Substitutions in a minibinder against a Stackebrandtia DUF402 protein

The target was a DUF402 domain-containing protein from Stackebrandtia, and the sequence used may represent one domain of it. Its binding site was mostly helical, with a short strand segment and loop residues alongside.

Target sequence: MQEPGPSSIHPPHHETWDGDTGTMRNREGTVRRLDACEVTHFGLYGRRMFHRAASRAIGQQVWLLPKLGLRVISWIPRPGVTDIEDYYIDIASITTDGSRFHMTDHYLDIRVWTGERATVVDQDEYVAAIRAGYLDQGTAEQALHDVFHATDGLARHGYDLSGWLMRDHNIRLTWEPR

Starting binder, a 63-residue minibinder: MARKFSKRIRTAISILRALIPLSPDQLKEIREIARKLDDKDALKILMRLFFAYLEDDKDKKKK

A model of the two together, with the target as the first chain:
């Protein structure tokens, strides 16, 4: 009989965002078309509507920022939703091969309310992943550094994510109208 | 009265405490080491101590 243990932890999720084809491959392996896609010297922008609406969002705009180890999501909220974070940030390893970006999630995430606060979430998944061997020590250290870096930067800039990235990293995030 | 840490260091310690439970002795060690260093060096050492504590906690449960 299997004894009850800690919550089962999934292996790292992977995504591929392809600037040449304007597509992304999600963690289940399904290829989705992007409504908009732009590759810059600092990352990749993509926009898509969800195949099935989530409870709070019907789509997303994304910036992949390989140098910072961050995927920044700006939700496209379901009509009438007002209690949603302005940004959801995944801590990740992001590599690029030309215009293709490969992302491996590192379990730590940040929810951002502009001008108010940022909250680190999924800390228990991060620890469980380390203990399960899904995050080696070097990767876990980089993820922890990246969450420290982002939370500090956000706090110093009054939780203005675009202001932080522009002033500290010379990264201008642009977002299309929803 | 003890010298107060910068907001950056206090935030880092708060994040570490949310990741695993830290004993009073471990918290004392973290604070003593961090007090002696500037913020950049303190953050690096705090991360190394965290992973050492995580490994010790795993070994205690095995033994």
């Amino acid at each position: 009989m299997q004894e009850p243990g800690p919550s089962s932890i999934h292996p790292p999720h992977h995504e591929t965002w392809d600037g040449d084809t304007g597509t992304m491959r999600n963690r289940e392996g399904t290829v989705r078309r992007l409504d908009a896609c732009e590759v810059t010297h600092f990352g990749l922008y993509g926009r898509r509507m969800f195949h099935r609406a989530a409870s709070r969002a019907i789509g997303q705009q994304v910036w992949l920022l390989p140098k910072l180890g961050l995927r920044v999501i700006s939700w496209i909220p379901r009509p009438g939703v007002t209690d949603i974070e302005d940004y959801y940030i995944d801590i990740a390893s992001i590599t690029t091969d030309g215009s293709r970006f490969h992302m491996t999630d590192h379990y730590l995430d940040i929810r951002v309310w502009t001008g108010e606060r940022a909250t680190v979430v999924d800390q228990d998944e991060y620890v469980a992943a380390i203990r399960a061997g899904y995050l080696d020590q070097g990767t876990a250290e980089q993820a922890l550094h990246d969450v420290f870096h982002a939370t500090d930067g956000l706090a110093r800039h009054g939780y203005d994510l675009s202001g932080w990235l522009m002033r500290d990293h010379n990264i201008r995030l642009t977002w299309e109208p929803r | 009265m003890a010298r107060k840490f910068s907001k950056r260091i206090r935030t880092a310690i708060s994040i570490l405490r949310a990741l695993i439970p830290l004993s009073p002795d471990q918290l004392k060690e973290i604070r003593e080491i961090a007090r002696k260093l500037d913020d950049k060096d303190a953050l690096k050492i705090l991360m190394r101590l965290f992973f050492a504590y995580l490994e010790d906690d795993k070994d205690k449960k095995k033994k």

The target's helices presented hydrophobic side chains, including Y126, V127, I130, L144 and F148, among polar ones such as Q123, R131 and D152. Target residues A118 to V120 formed the strand, and L108 and Y159 lay in loops. The binder faced the site with helices 1 and 3. All structures and outcomes described here are computed predictions that have not been checked by experiment. Every round of substitutions was made on the running best and compared with it.

Round 1 introduced R8Y and A12D in helix 1 with M47R and K61D in helix 3, and the modelled interface deteriorated sharply. The variant could not be placed reliably on the target. In the starting binder, R8 had formed a salt bridge with target D152, A12 had rested on target F148, and M47 had met target L144, H145 and F148. Putting charges against this largely hydrophobic surface was a plausible cause, although no substitution was tested alone.

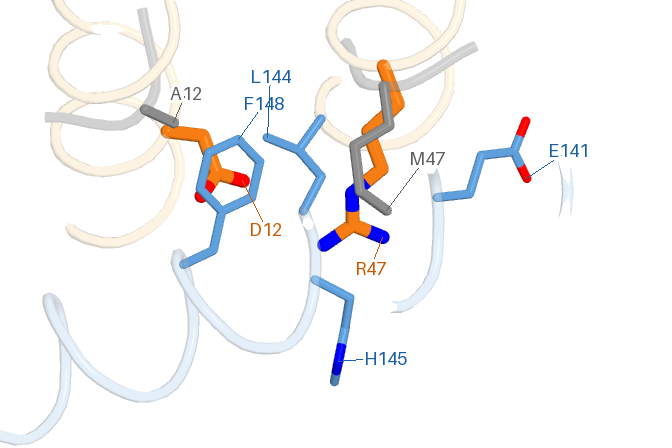
M47R and A12D near target E141, L144, H145 and F148, with old side chains in gray, new ones in orange and target residues in blue. Dashes in these pictures mark polar contacts in a single prediction; the text counts only contacts that most of the models share.

Round 2 combined F50L, L54Q, D57R and K61R, all in helix 3, and predicted binding was much weaker. Again, no dependable bound structure emerged. Binder F50 had lain against target Y126 and L144, L54 against target I130, and D57 had paired with target R131. The set reduced hydrophobic bulk and replaced a complementary charge with a repelling one, and either may have contributed. The starting design was retained.

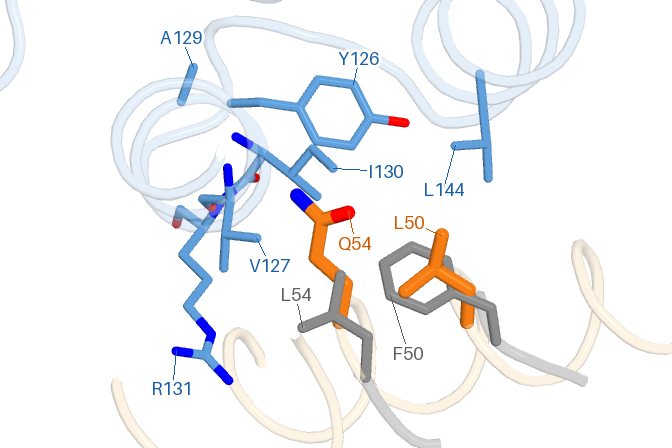
L54Q and F50L, with the variant laid onto the earlier pose, near target Y126, V127, I130, R131 and L144.

In round 3, A18E in helix 1 improved the modelled interface. The alanine had only grazed target Q123, whereas the longer glutamate lay against it and formed a hydrogen bond, which a carboxylate can accept from a glutamine amide. Binder L43 also gained contact with target F148. The added reach and polar pairing probably explained the gain, and A18E was carried forward.

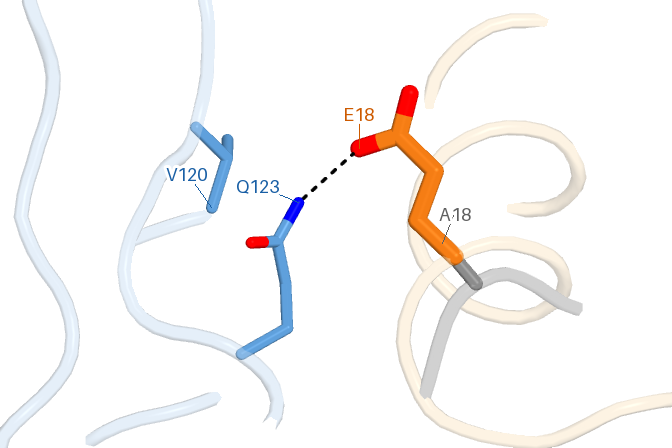
A18E beside target V120 and Q123.

Round 4 paired K7F in helix 1 with K61Q in helix 3, and the variant outperformed the running best in silico by a wide margin. The lysine at position 7 had contacted target A155, while the phenylalanine settled among target A118, T119, V120, T151 and Y159, largely nonpolar surroundings suited to an aromatic ring. K61Q removed a positive charge from near target R131. The binder also shifted: its R8 reached target F148, its T11 met target V120 and V147, and its I15 left target V120, F148 and T151. The contacts pointed to F7 as the likelier main contributor, but the substitutions were not separated. Both were kept.

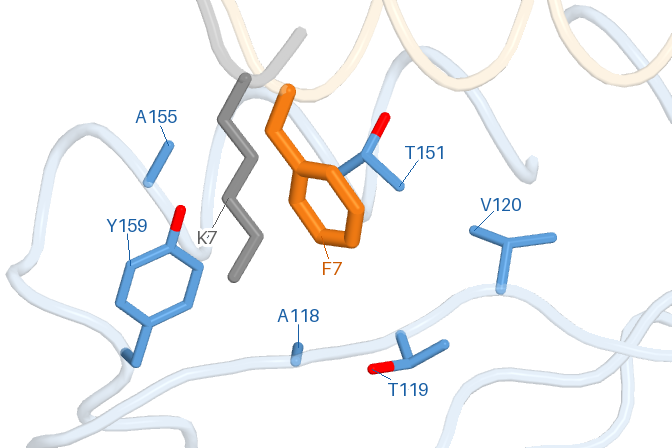
K7F, with the old binder laid onto the new pose, among target A118, T119, V120, T151, A155 and Y159.

Round 5 made I20P and P21G in the loop after helix 1, plus L54I and K60R in helix 3, and predicted binding was stronger. Binder I20 had by then no persistent contact, but P20 rested against target R131, as D57 now also did. I54 preserved the hydrophobic contact with target I130, while positions 21 and 60 stayed free of the target. The binder lost the salt bridge from R8 to target D152, along with contacts from I15 to target L144 and L19 to target V127. Closer packing around R131 may have outweighed these losses. The variant became the running best.

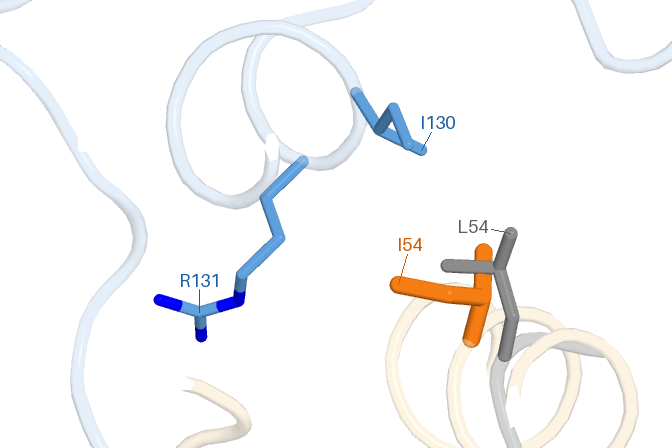
L54I next to target I130 and R131.

Round 6 tested R8P and R17K in helix 1 with M47T and R48K in helix 3, and the modelled interface was essentially unchanged. Proline kept the arginine's contacts with target F148 and D152 and added T151. The shorter T47 only brushed the F148 ring that methionine had lain against, and binder F50 lost target L144. Positions 17 and 48 made no lasting contact in either form. Small gains and losses may have cancelled, and the set was not adopted.

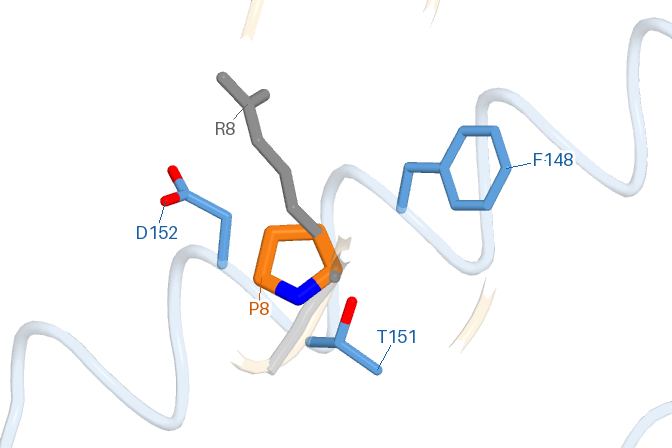
R8P beside target F148, T151 and D152.

The single substitution of round 7, T11L in helix 1, was expected to hurt binding. Leucine met the same target residues as threonine, namely V120, V147 and F148, but binder F7 lost target T119 and binder I15 lost target L108. Although this patch was hydrophobic, the larger side chain apparently fitted less well and disturbed its neighbours along the helix. T11 was retained.

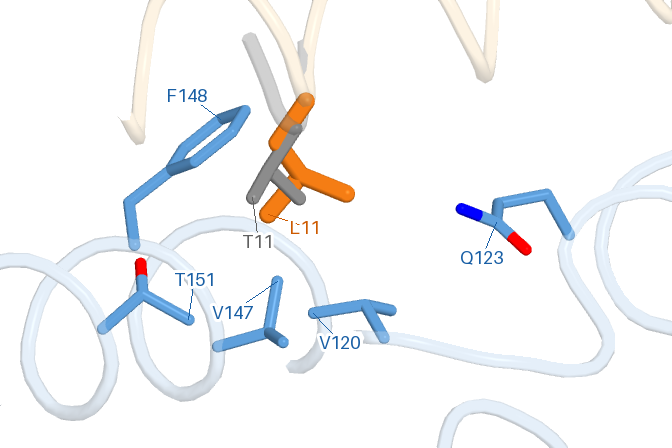
T11L among target V120, Q123, V147, F148 and T151.

Round 8 brought together F7M, E18D, L19E and L43M, and the variant underperformed badly in silico. The model found no reliable binding arrangement. The set removed the binder's aromatic ring from beside the target strand, shortened the side chain lying on target Q123, D124 and V127, placed a charge in the loop near target V127, and altered a helix 3 contact with target F148. Loss of the ring was a reasonable suspect, but its share could not be established.

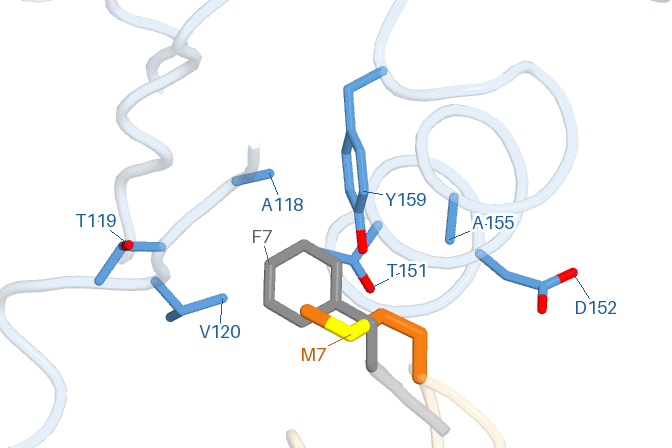
F7M near target A118, T119, V120, T151 and Y159.

In round 9, L43I in helix 3 left predicted binding about the same. Both isomers contacted target F148, suggesting that either aliphatic shape served there. Elsewhere, binder D39 came near the similarly charged target D152, and binder D57 no longer lay against target R131. L43 remained in the running best.

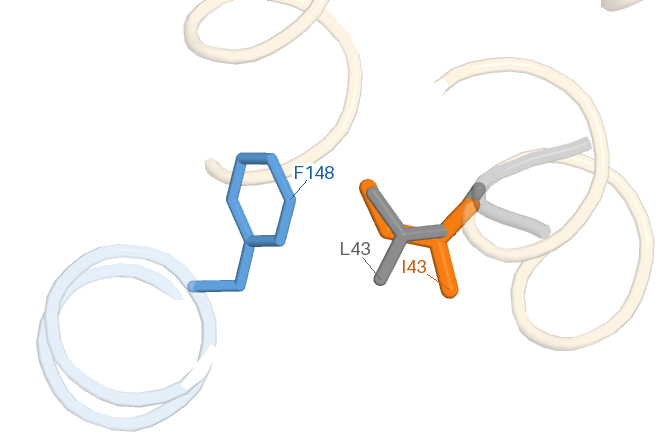
L43I beside target F148.

With I15Y in helix 1, the only substitution of round 10, the modelled interface deteriorated greatly. Isoleucine had sat against target L108, Q123 and Y126. Tyrosine kept these partners and also reached target V120 and L144, while binder T11 lost target V147. The wider contact did not itself explain the result. One inference was that the bulky, hydroxyl-bearing ring crowded a space better filled by isoleucine.

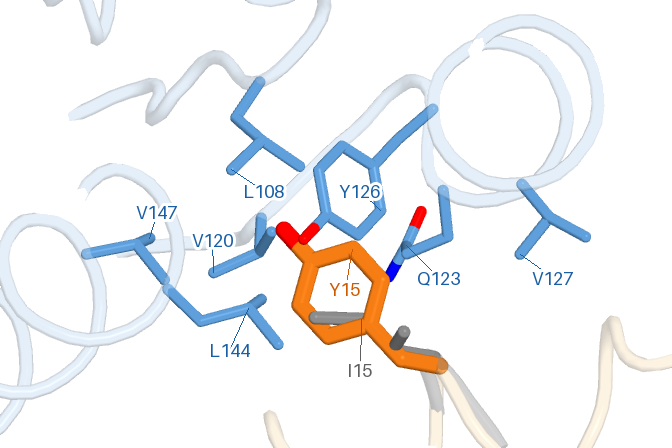
I15Y among target L108, V120, Q123, Y126, L144 and V147.

Round 11 comprised R10K, E18N, G21I and K63Y, which together were expected neither to help nor to hurt. In helix 1, asparagine preserved the glutamate's contacts with target Q123, D124 and V127, suggesting that position 18 did not require a negative charge. K10 gave up a marginal contact with target Y159, and loop positions 21 and 63 did not engage the target. None of these substitutions was kept.

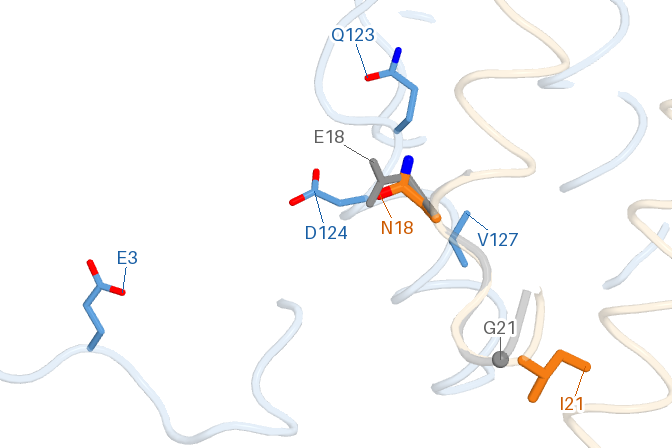
E18N and G21I, shown with target E3, Q123, D124 and V127.

Round 12 applied R8M, T11L, G21Y and D57N, and predicted binding was far weaker. Binder M8 still met target F148 and D152, and Y21 made no persistent contact. The losses seen with T11L alone recurred, as binder F7 left target T119 and I15 left target L108. In addition, the neutral N57 lost both the salt bridge and the close contact with target R131. This may explain why the decline exceeded that of round 7, although D57N was not isolated.

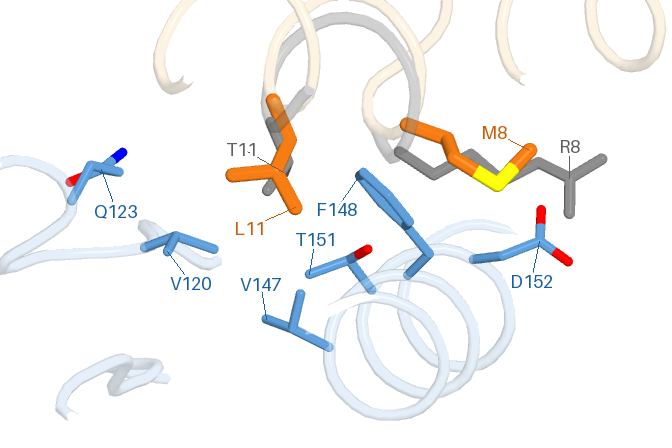
T11L and R8M near target V120, V147, F148, T151 and D152.

Round 13 joined L43I with K58I in helix 3, and the variant performed on a par with the running best in silico. I43 again held target F148. Whereas binder K58 had only skimmed target I130, I58 lay against both I130 and R131. Binder I54 also reached target R131, and Q61 hydrogen-bonded to it. These extra contacts brought no evident benefit, for reasons the structure did not reveal, and the pair was set aside.

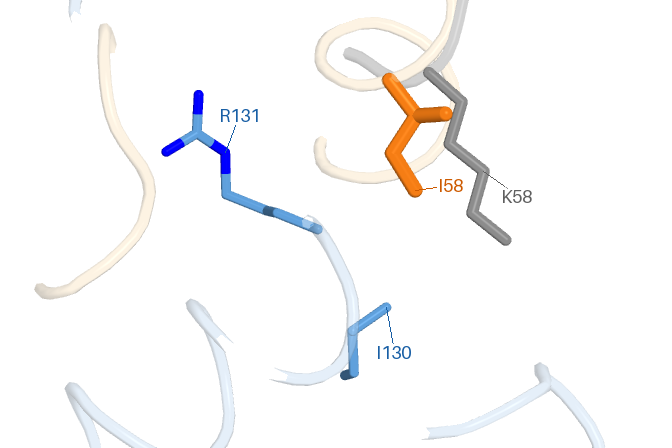
K58I beside target I130 and R131.

Round 14 combined R8P with L43I, and the modelled interface held steady. Proline once more added target T151 to its contacts with F148 and D152, and I43 stayed on target F148. Binder F7 lost target T119 and F50 lost target L144. As in round 6, the arginine at position 8 appeared dispensable, but the running best did not change.

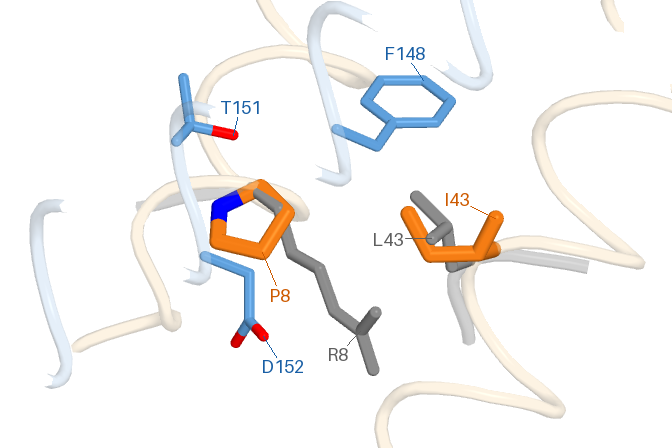
R8P against target F148, T151 and D152.

Round 15 introduced F7E, E18H, P20A and F51N, a set expected to hurt binding severely. Binder E7 hydrogen-bonded to the backbone of target V120 but lost Y159, H18 lost target Q123, and A20 lost target R131. In helix 3, F51 had covered target Q137, A140, E141 and L144, whereas asparagine only glanced off E141. Binder R10 and the backbone of L19 formed new hydrogen bonds to the target, while the bond from S14 to target Q123 disappeared. The new polar contacts probably could not compensate for removing both aromatic rings.

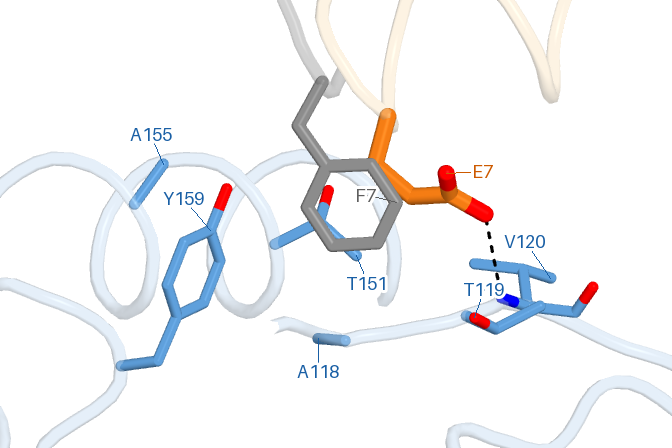
F7E among target A118, T119, V120, T151 and Y159.

The best design overall came from round 5 and carried K7F, A18E, I20P, P21G, L54I, K60R and K61Q. It far outperformed the starting design in silico, and its interface was predicted with confidence.

Final binder sequence: MARKFSFRIRTAISILRELPGLSPDQLKEIREIARKLDDKDALKILMRLFFAYIEDDKDRQKK

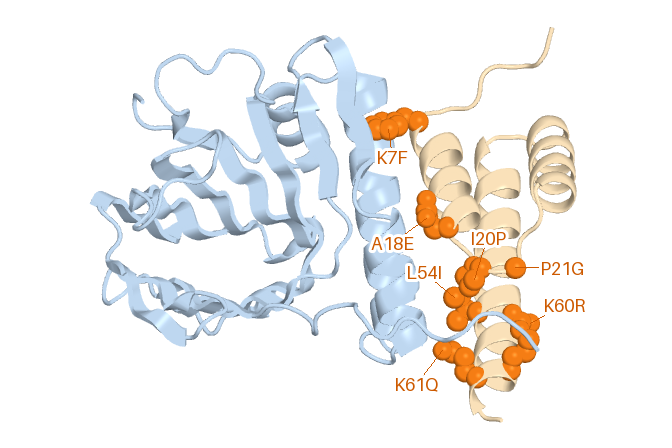
The final complex, with the target in pale blue, the binder in pale orange and side chains that differ from the start as orange spheres.

For this target, the predictions favored an aromatic residue at binder position 7, between the target strand and Y159, followed by a small T11 and an aliphatic I15. Enlarging either of the latter two was unfavorable. The best model also placed binder A12, L43 and M47 against target F148, and the rings of F50 and F51 around target L144. Target Q123 was served by a hydrogen bond from binder S14 and a polar side chain at position 18. Around target I130 and R131, the predictions favored an aliphatic residue at binder position 54, proline at 20, an acid at 57 and a neutral residue at 61, although these preferences came from combined substitutions. Binder positions 8, 21 and 43 tolerated some variation. The changes to avoid, according to the models, were extra bulk in the middle of helix 1 and combinations that put charges on the hydrophobic face, removed its aromatic rings or broke the salt bridge to target R131.